Engineer: The target is a lactococcin 972 family bacteriocin from Globicatella: MLASPMIVYAATQYVDGGTWNYGVCHTMNCGYSDYLHPTQYHSSTVIHPTKGSNYAEAYAGYWAQAKVYNIPPTGMSYYYNVY

The starting nanobody, numbered sequentially along its chain, is: QVQLVESGGGLVQPGGSLRLSCAASGFTDDYLILVKMGWFRQAPGQGLEAVAAINEKDGSTYYADSVKGRFTISRDNSKNTLYLQMNSLRAEDTAVYYCAALFFYSSGEFRAVDYWGQGTLVTVSS

In silico complex, binder last:
């Protein structure tokens, strides 16, 4: 499938053997960090300096998905980890 | 320290034009890699709306349907400056316009971060 959706402030990167999607939601009301590692336990985190943070963990093959709502997305940080 | 400073906002009549600029500074760290830049806006009483964006790697662009054909995003890599040329302005384009940039850390830290300017007001009114 050839993807055509414009992801305005999102990036997709292949890092440490996994797939990392992060940035501002298309609806412009959240920031997110999603990570999938096919063979290892992993996690994803998004942090807004004043609106809070969220964290998710997942088993191999499942997305770890984290979101922070009700932004403007000023100065957010996005992380992943593999264990 | 990364900073984004918008300029070029102001009062303009319908049908007029403005050019917004966003000067980026403070990213001299070799490990801090620019991924994407863009323009967002927020009209009074409205939510935040993506207006336009440009990818650093390949120069590909996004435009909201409401601005296609009227607005042009561009970037001057040598000056670390992002532009938004706004033509054929309408009253509904009235908003605070924000510049934003998304960075990835390529070494030592497996993270990304975005930075936003403080905004510049554009008012389209007769």
């Amino acid at each position: 499938m050839l993807a055509s959706p414009m992801i305005v402030y999102a990036a997709t990167q292949y890092v440490d053997g996994g797939t990392w999607n992060y940035g501002v939601c298309h609806t412009m009301n959240c920031g997110y960090s999603d990570y999938l590692h096919p063979t290892q336990y992993h996690s994803s985190t998004v942090i807004h300096p004043t609106k809070g943070s969220n964290y998710a963990e997942a088993y191999a093959g499942y997305w770890a998905q984290a979101k922070v709502y009700n932004i403007p997305p000023t100065g957010m940080s996005y992380y992943y980890n593999v264990y | 320290q990364v900073q984004l400073v918008e300029s070029g906002g102001g009062l303009v009549q319908p049908g007029g034009s403005l050019r917004l600029s966003c000067a980026a500074s403070g990213f001299t760290d070799d490990y801090l890699i620019l991924v994407k830049m863009g323009w967002f806006r927020q009209a009074p009483g409205q939510g935040l709306e993506a207006v336009a964006a440009i990818n650093e790697k390949d120069g590909s662009t996004y435009y909201a349907d409401s601005v296609k054909g009227r607005f042009t995003i561009s970037r001057d890599n040598s000056k670390n400056t992002l532009y938004l040329q706004m033509n054929s302005l309408r009253a509904e384009d009235t908003a605070v316009y924000y510049c934003a940039a998304l960075f990835f850390y390529s070494s030592g830290e497996f993270r990304a971060v975005d930075y936003w300017g403080q905004g510049t007001l554009v008012t389209v009114s007769s």

Analyst: All structures and outcomes here are computed predictions, with no binding measurements behind them.

Engineer: The first mutant combines G38T, A53V, V113M and D114M. Binder G38 has no steady contact, A53 meets target V8, V113 grazes target M76 to Y78, and D114 hydrogen-bonds to the target backbone at G75 and M76. What happens?

Analyst: Computed binding falls sharply, and no reliable pose emerges. Losing the aspartate's hydrogen bonds may contribute, but the substitutions cannot be separated.

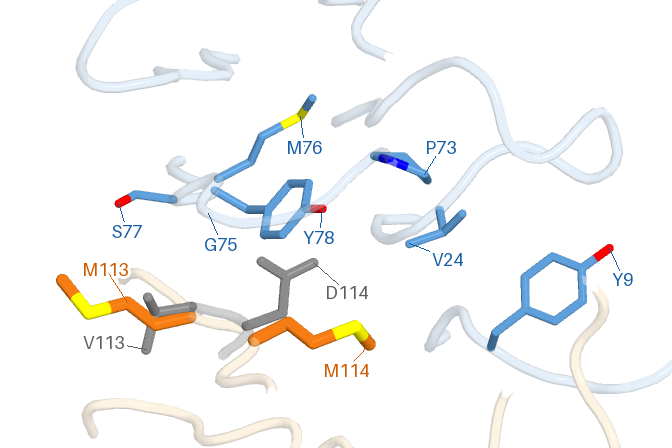
Binder D114M and V113M are shown near target G75 to Y78, with old side chains gray, new ones orange and target residues blue. Dashes in these pictures mark polar contacts in a single prediction; the text counts only contacts that most of the models share.

Engineer: What about L102F, where the CDR3 leucine rests against target Y22?

Analyst: The calculation strongly disfavors it and cannot place the binder with confidence. A rigid ring may not fit the space that leucine occupies.

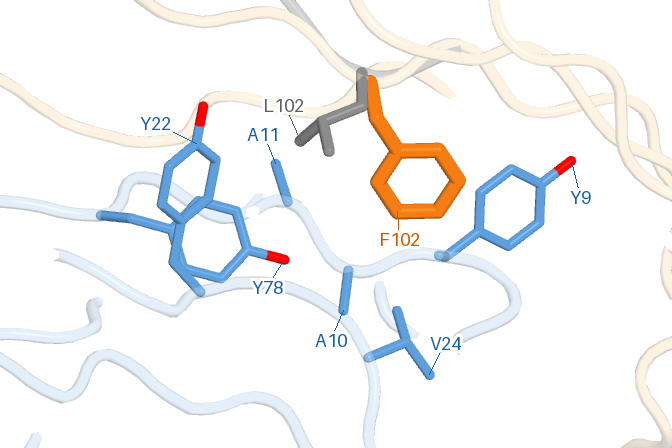
Binder L102F is overlaid on the earlier pose near target A10, Y22 and Y78.

Engineer: A112, also in CDR3, touches target Y22 and Y78 and pairs with the backbone of Y78. How does A112F fare?

Analyst: It is predicted to destabilize the complex, and its pose is uncertain. Backbone pairing probably holds this position too close to the target's rings for a large side chain.

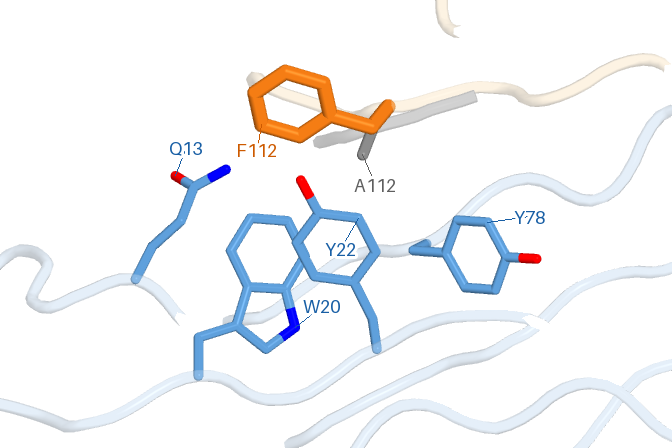
Binder A112F is shown with target W20, Y22 and Y78.

Engineer: In CDR1, K36 hydrogen-bonds to the target backbone at I7, V8 and A10. What does reversing its charge with K36E do?

Analyst: Computed binding is essentially unchanged, so the starting design remains the baseline. The glutamate bonds to the backbone of target Y9 instead, while elsewhere the binder gains packing and loses hydrogen bonds. The positive charge seems dispensable.

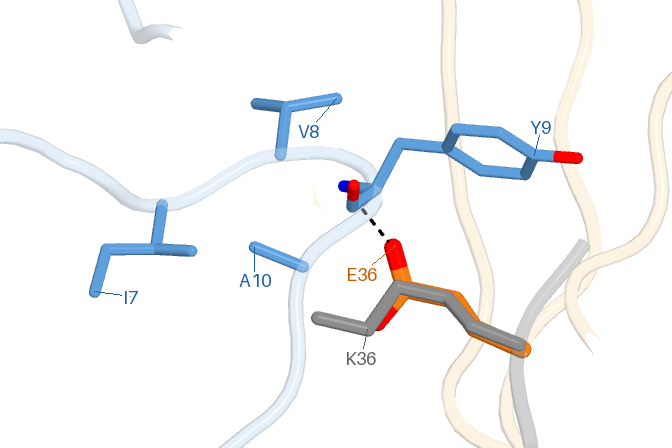
Binder K36E is shown beside target I7 to A10.

Engineer: Next is A100F, at a CDR3 alanine touching target Y9.

Analyst: Computed binding goes up, and this becomes the baseline. The phenylalanine keeps the contact with target Y9, which also gains a backbone hydrogen bond from binder F40 and packing from binder A50. The larger ring probably fills space left empty by alanine.

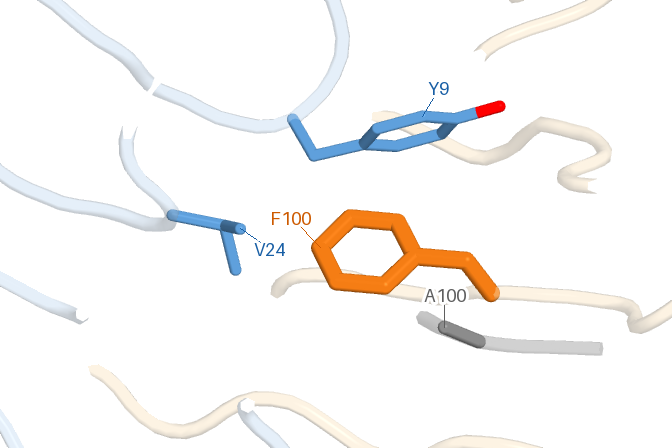
Binder A100F is shown with target Y9 and V24.

Engineer: Binder A112 now sits against target W20, Y22 and Y78. What about A112I?

Analyst: It is heavily disfavored by the calculation, with no dependable pose. Since phenylalanine is also disfavored here, size is the likely obstacle.

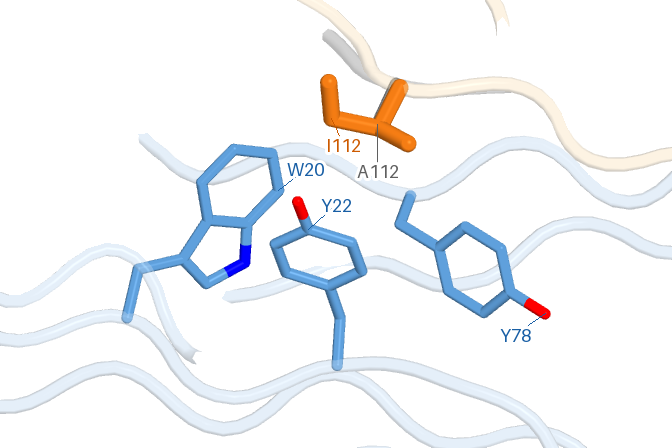
Binder A112I is shown among target W20, Y22 and Y78.

Engineer: Consider G38A, F100S, L102R and D114E together. Binder G38 grazes target Y9, F100 leans on it, L102 meets target A10 and Y22, and D114 hydrogen-bonds to target M76 and Y78.

Analyst: Computed binding drops steeply, and the binder finds no clear placement. Polar or charged groups may suit these aromatic contacts poorly, though no single substitution can be blamed.

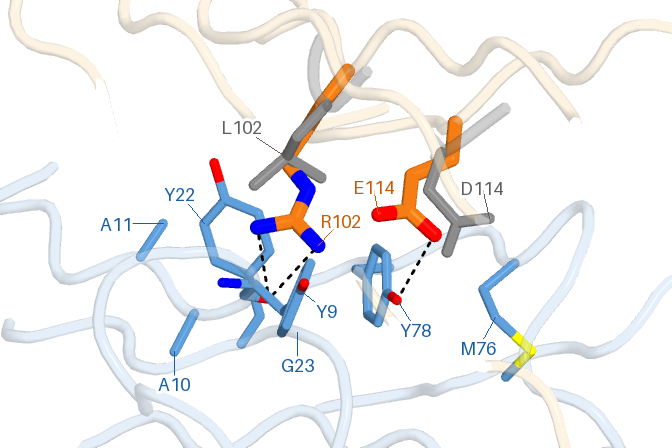
Binder D114E and L102R are shown with target A10, Y22, M76 and Y78.

Engineer: And R111P, A112Y, V113P and D114E? This CDR3 stretch runs along target M76 to Y79, with backbone pairing at binder A112 and D114.

Analyst: The set is predicted to destabilize the complex severely, leaving the pose unresolved. Prolines can distort a paired strand, and tyrosine may crowd position 112, so there are several plausible causes.

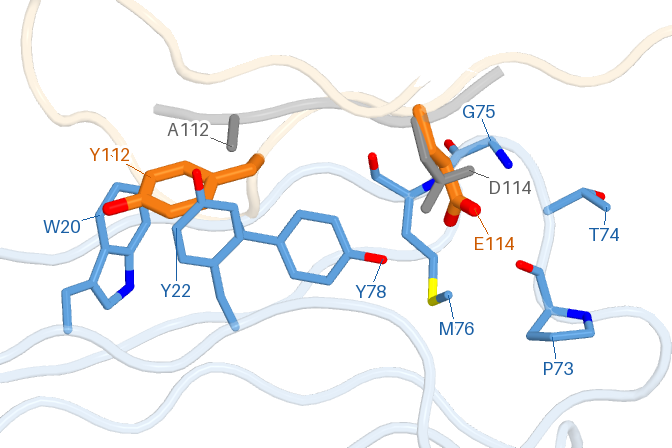
Binder D114E and A112Y are overlaid on the earlier pose near target W20, Y22, M76 and Y78.

Engineer: F104 in CDR3 lies against target Q13 and W20. What does F104H do?

Analyst: Computed binding goes down. Histidine still reaches target Q13 but loses W20, suggesting that a smaller, more polar ring covers the tryptophan less well.

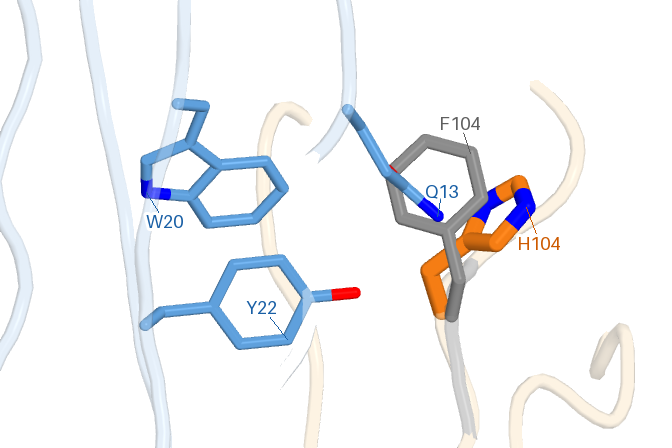
Binder F104H is shown with target Q13, W20 and Y22.

Engineer: Take K36V, Y62V, F100D and D114W. Binder K36 bonds to the target backbone around V8, Y62 in CDR2 touches that valine, F100 meets target Y9, and D114 bonds to target M76 and Y78.

Analyst: The calculation strongly disfavors this mutant and gives no trustworthy pose. A charge beside target Y9 or bulk at binder position 114 could be responsible, but neither is isolated.

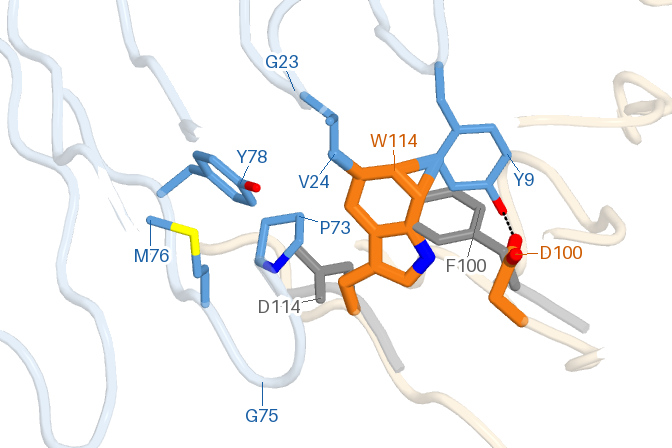
Binder D114W and F100D are shown with target Y9, V24, M76 and Y78.

Engineer: What about F104Y, at the binder ring that contacts target Q13 and W20?

Analyst: It is predicted to stabilize the complex and joins A100F in the baseline. Tyrosine keeps both contacts, unlike histidine. Its hydroxyl may suit the polar surroundings of target Q13, but no new hydrogen bond appears, so the contacts do not explain the gain.

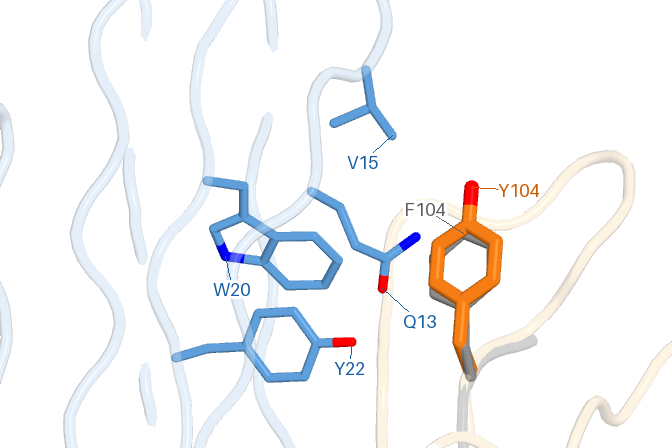
Binder F104Y is shown with target Q13, V15 and W20.

Engineer: Now F100W, L102V, F110Y and A112Y, all in CDR3. F100 touches target Y9, V24 and T74, L102 meets target A10 and Y22, and F110 and A112 pair with target Y80 and Y78, respectively.

Analyst: Computed binding is far lower, and the arrangement is uncertain. Crowding at binder position 112 would fit the earlier single substitutions, although the other changes may matter too.

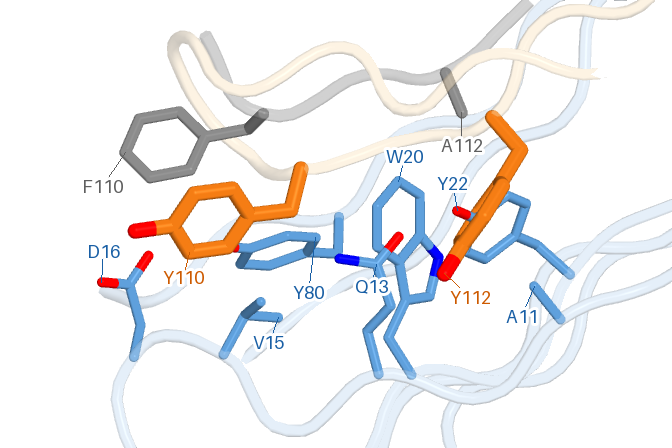
Binder A112Y and F110Y are overlaid on the earlier pose near target W20, Y22 and Y80.

Engineer: How about L32I, V35E, K36V and F110L? In CDR1, L32 has no steady contact, V35 grazes target A11 and Y22, and K36 touches target Y9 and bonds to the backbone on either side. Binder F110 rests on target Y80 and pairs with its backbone.

Analyst: The calculation strongly favors this mutant, and all four substitutions enter the baseline. Binder E35 lies against target A11 and Y22 and hydrogen-bonds to Q13 and Y22. Binder V36 still touches target Y9, I32 stays uninvolved, and L110 gives up target Y80 and only brushes Y79. The framework also trades target M28 for V24 and H26. A carboxylate accepting hydrogen bonds from glutamine and tyrosine is a plausible reason for the gain, but V35E never appears alone.

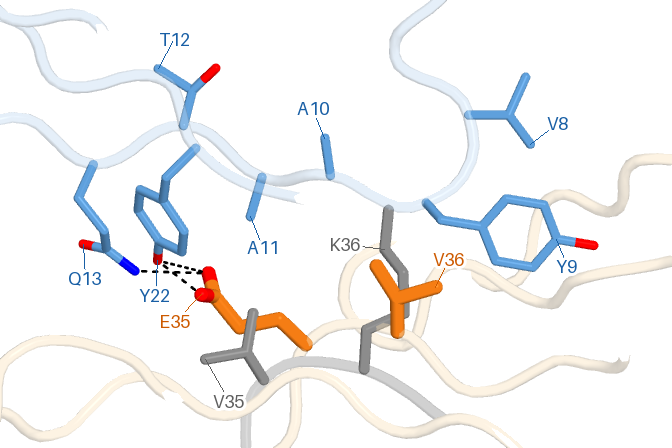
Binder K36V and V35E are shown with target Y9, A11, Q13 and Y22.

Engineer: Binder F100 now contacts target Y9 and V24. What happens on reverting it with F100A?

Analyst: Computed binding goes down by a large margin. Alanine still touches target Y9 but no longer reaches V24, and binder W39 and A50 lose contacts with that tyrosine. This supports the idea that the ring fills space and steadies the surrounding packing.

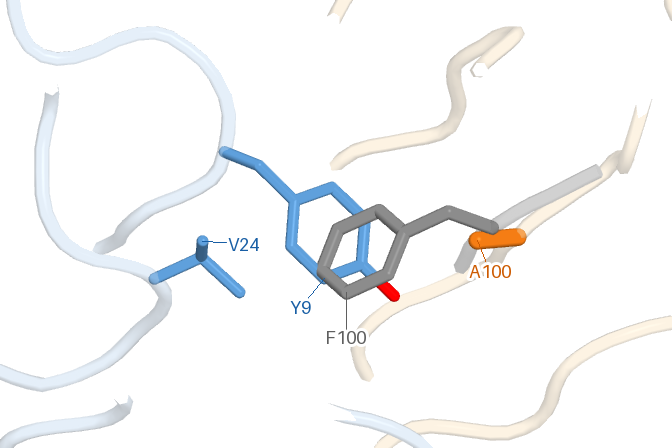
Binder F100A is shown with target Y9 and V24.

Engineer: Next come G38S, L102V, L110K and V113T. Binder L102 contacts target A10, Y22 and Y78, while the others only brush the target: G38 at Y9, L110 at Y79 and V113 at M76 to Y78.

Analyst: The combination is disfavored by the calculation. Binder K110 pairs with target Y80 and touches N81, and S38 and T113 remain marginal, but V102 retains only target Y22. Valine's shorter reach may outweigh the added contacts, though the effects are entangled.

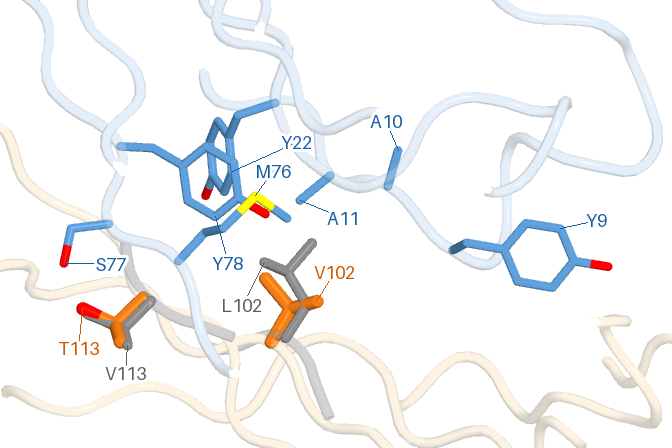
Binder L102V and V113T are shown with target A10, Y22 and M76 to Y78.

Engineer: And E35V, F100A, Y104F and A112F? Binder E35 bonds to target Q13 and Y22, F100 meets target Y9 and V24, Y104 covers target Q13, V15 and W20, and A112 sits among target W20, Y22 and Y78.

Analyst: They are predicted to destabilize the complex greatly, with no settled pose. That fits the earlier results, since F100A and A112F are each disfavored alone and Y104F undoes a favored substitution.

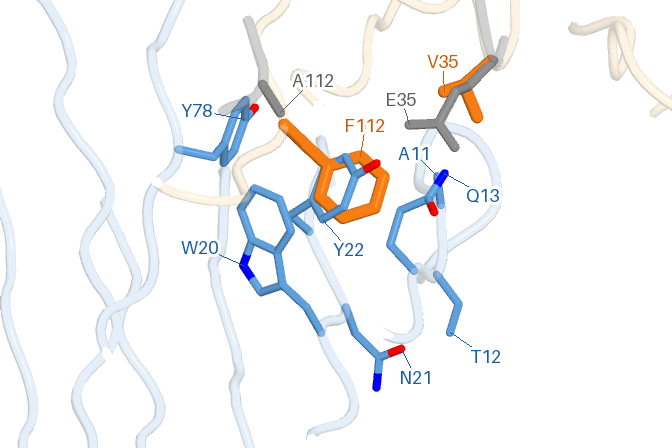
Binder A112F and E35V are overlaid on the earlier pose near target Q13, W20, Y22 and Y78.

Engineer: Which design comes out best overall?

Analyst: The one carrying L32I, V35E, K36V, A100F, F104Y and F110L. Its computed binding is far above that of the start, and its interface is predicted with confidence. Its sequence is: QVQLVESGGGLVQPGGSLRLSCAASGFTDDYIILEVMGWFRQAPGQGLEAVAAINEKDGSTYYADSVKGRFTISRDNSKNTLYLQMNSLRAEDTAVYYCFALFYYSSGELRAVDYWGQGTLVTVSS

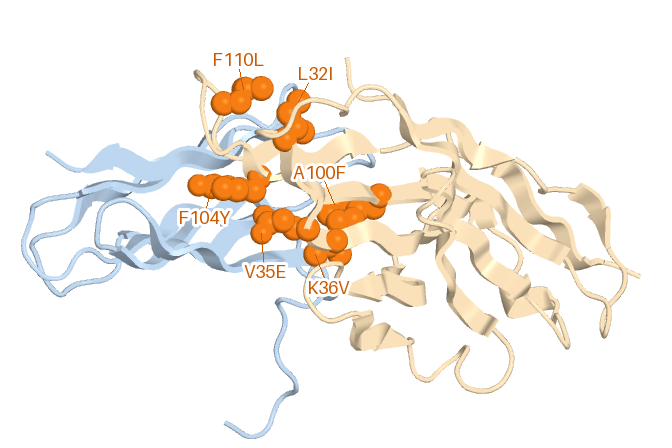
The whole final complex is shown with the target pale blue, the binder pale orange and side chains that differ from the start as orange spheres.

Engineer: So what does this target want from a binder?

Analyst: The predictions favor a CDR3 that pairs its backbone with target M76 and Y78, with a small alanine at binder position 112 and a hydrogen-bonding aspartate at 114. Around that pairing, they favor closely fitted side chains: phenylalanine at 100 against target Y9 and V24, leucine at 102 against target A10, Y22 and Y78, and tyrosine at 104 over target Q13, V15 and W20. Binder F40, A50 and Y62 help enclose target Y9. Glutamate at binder position 35 adds hydrogen bonds to target Q13 and Y22, although its value, like that of D114, is inferred from combined substitutions.

The predictions argue against bulk at binder position 112, phenylalanine at 102, alanine at 100 and histidine at 104. Less directly, they also discourage charges at 100 or 102 and prolines in the pairing stretch.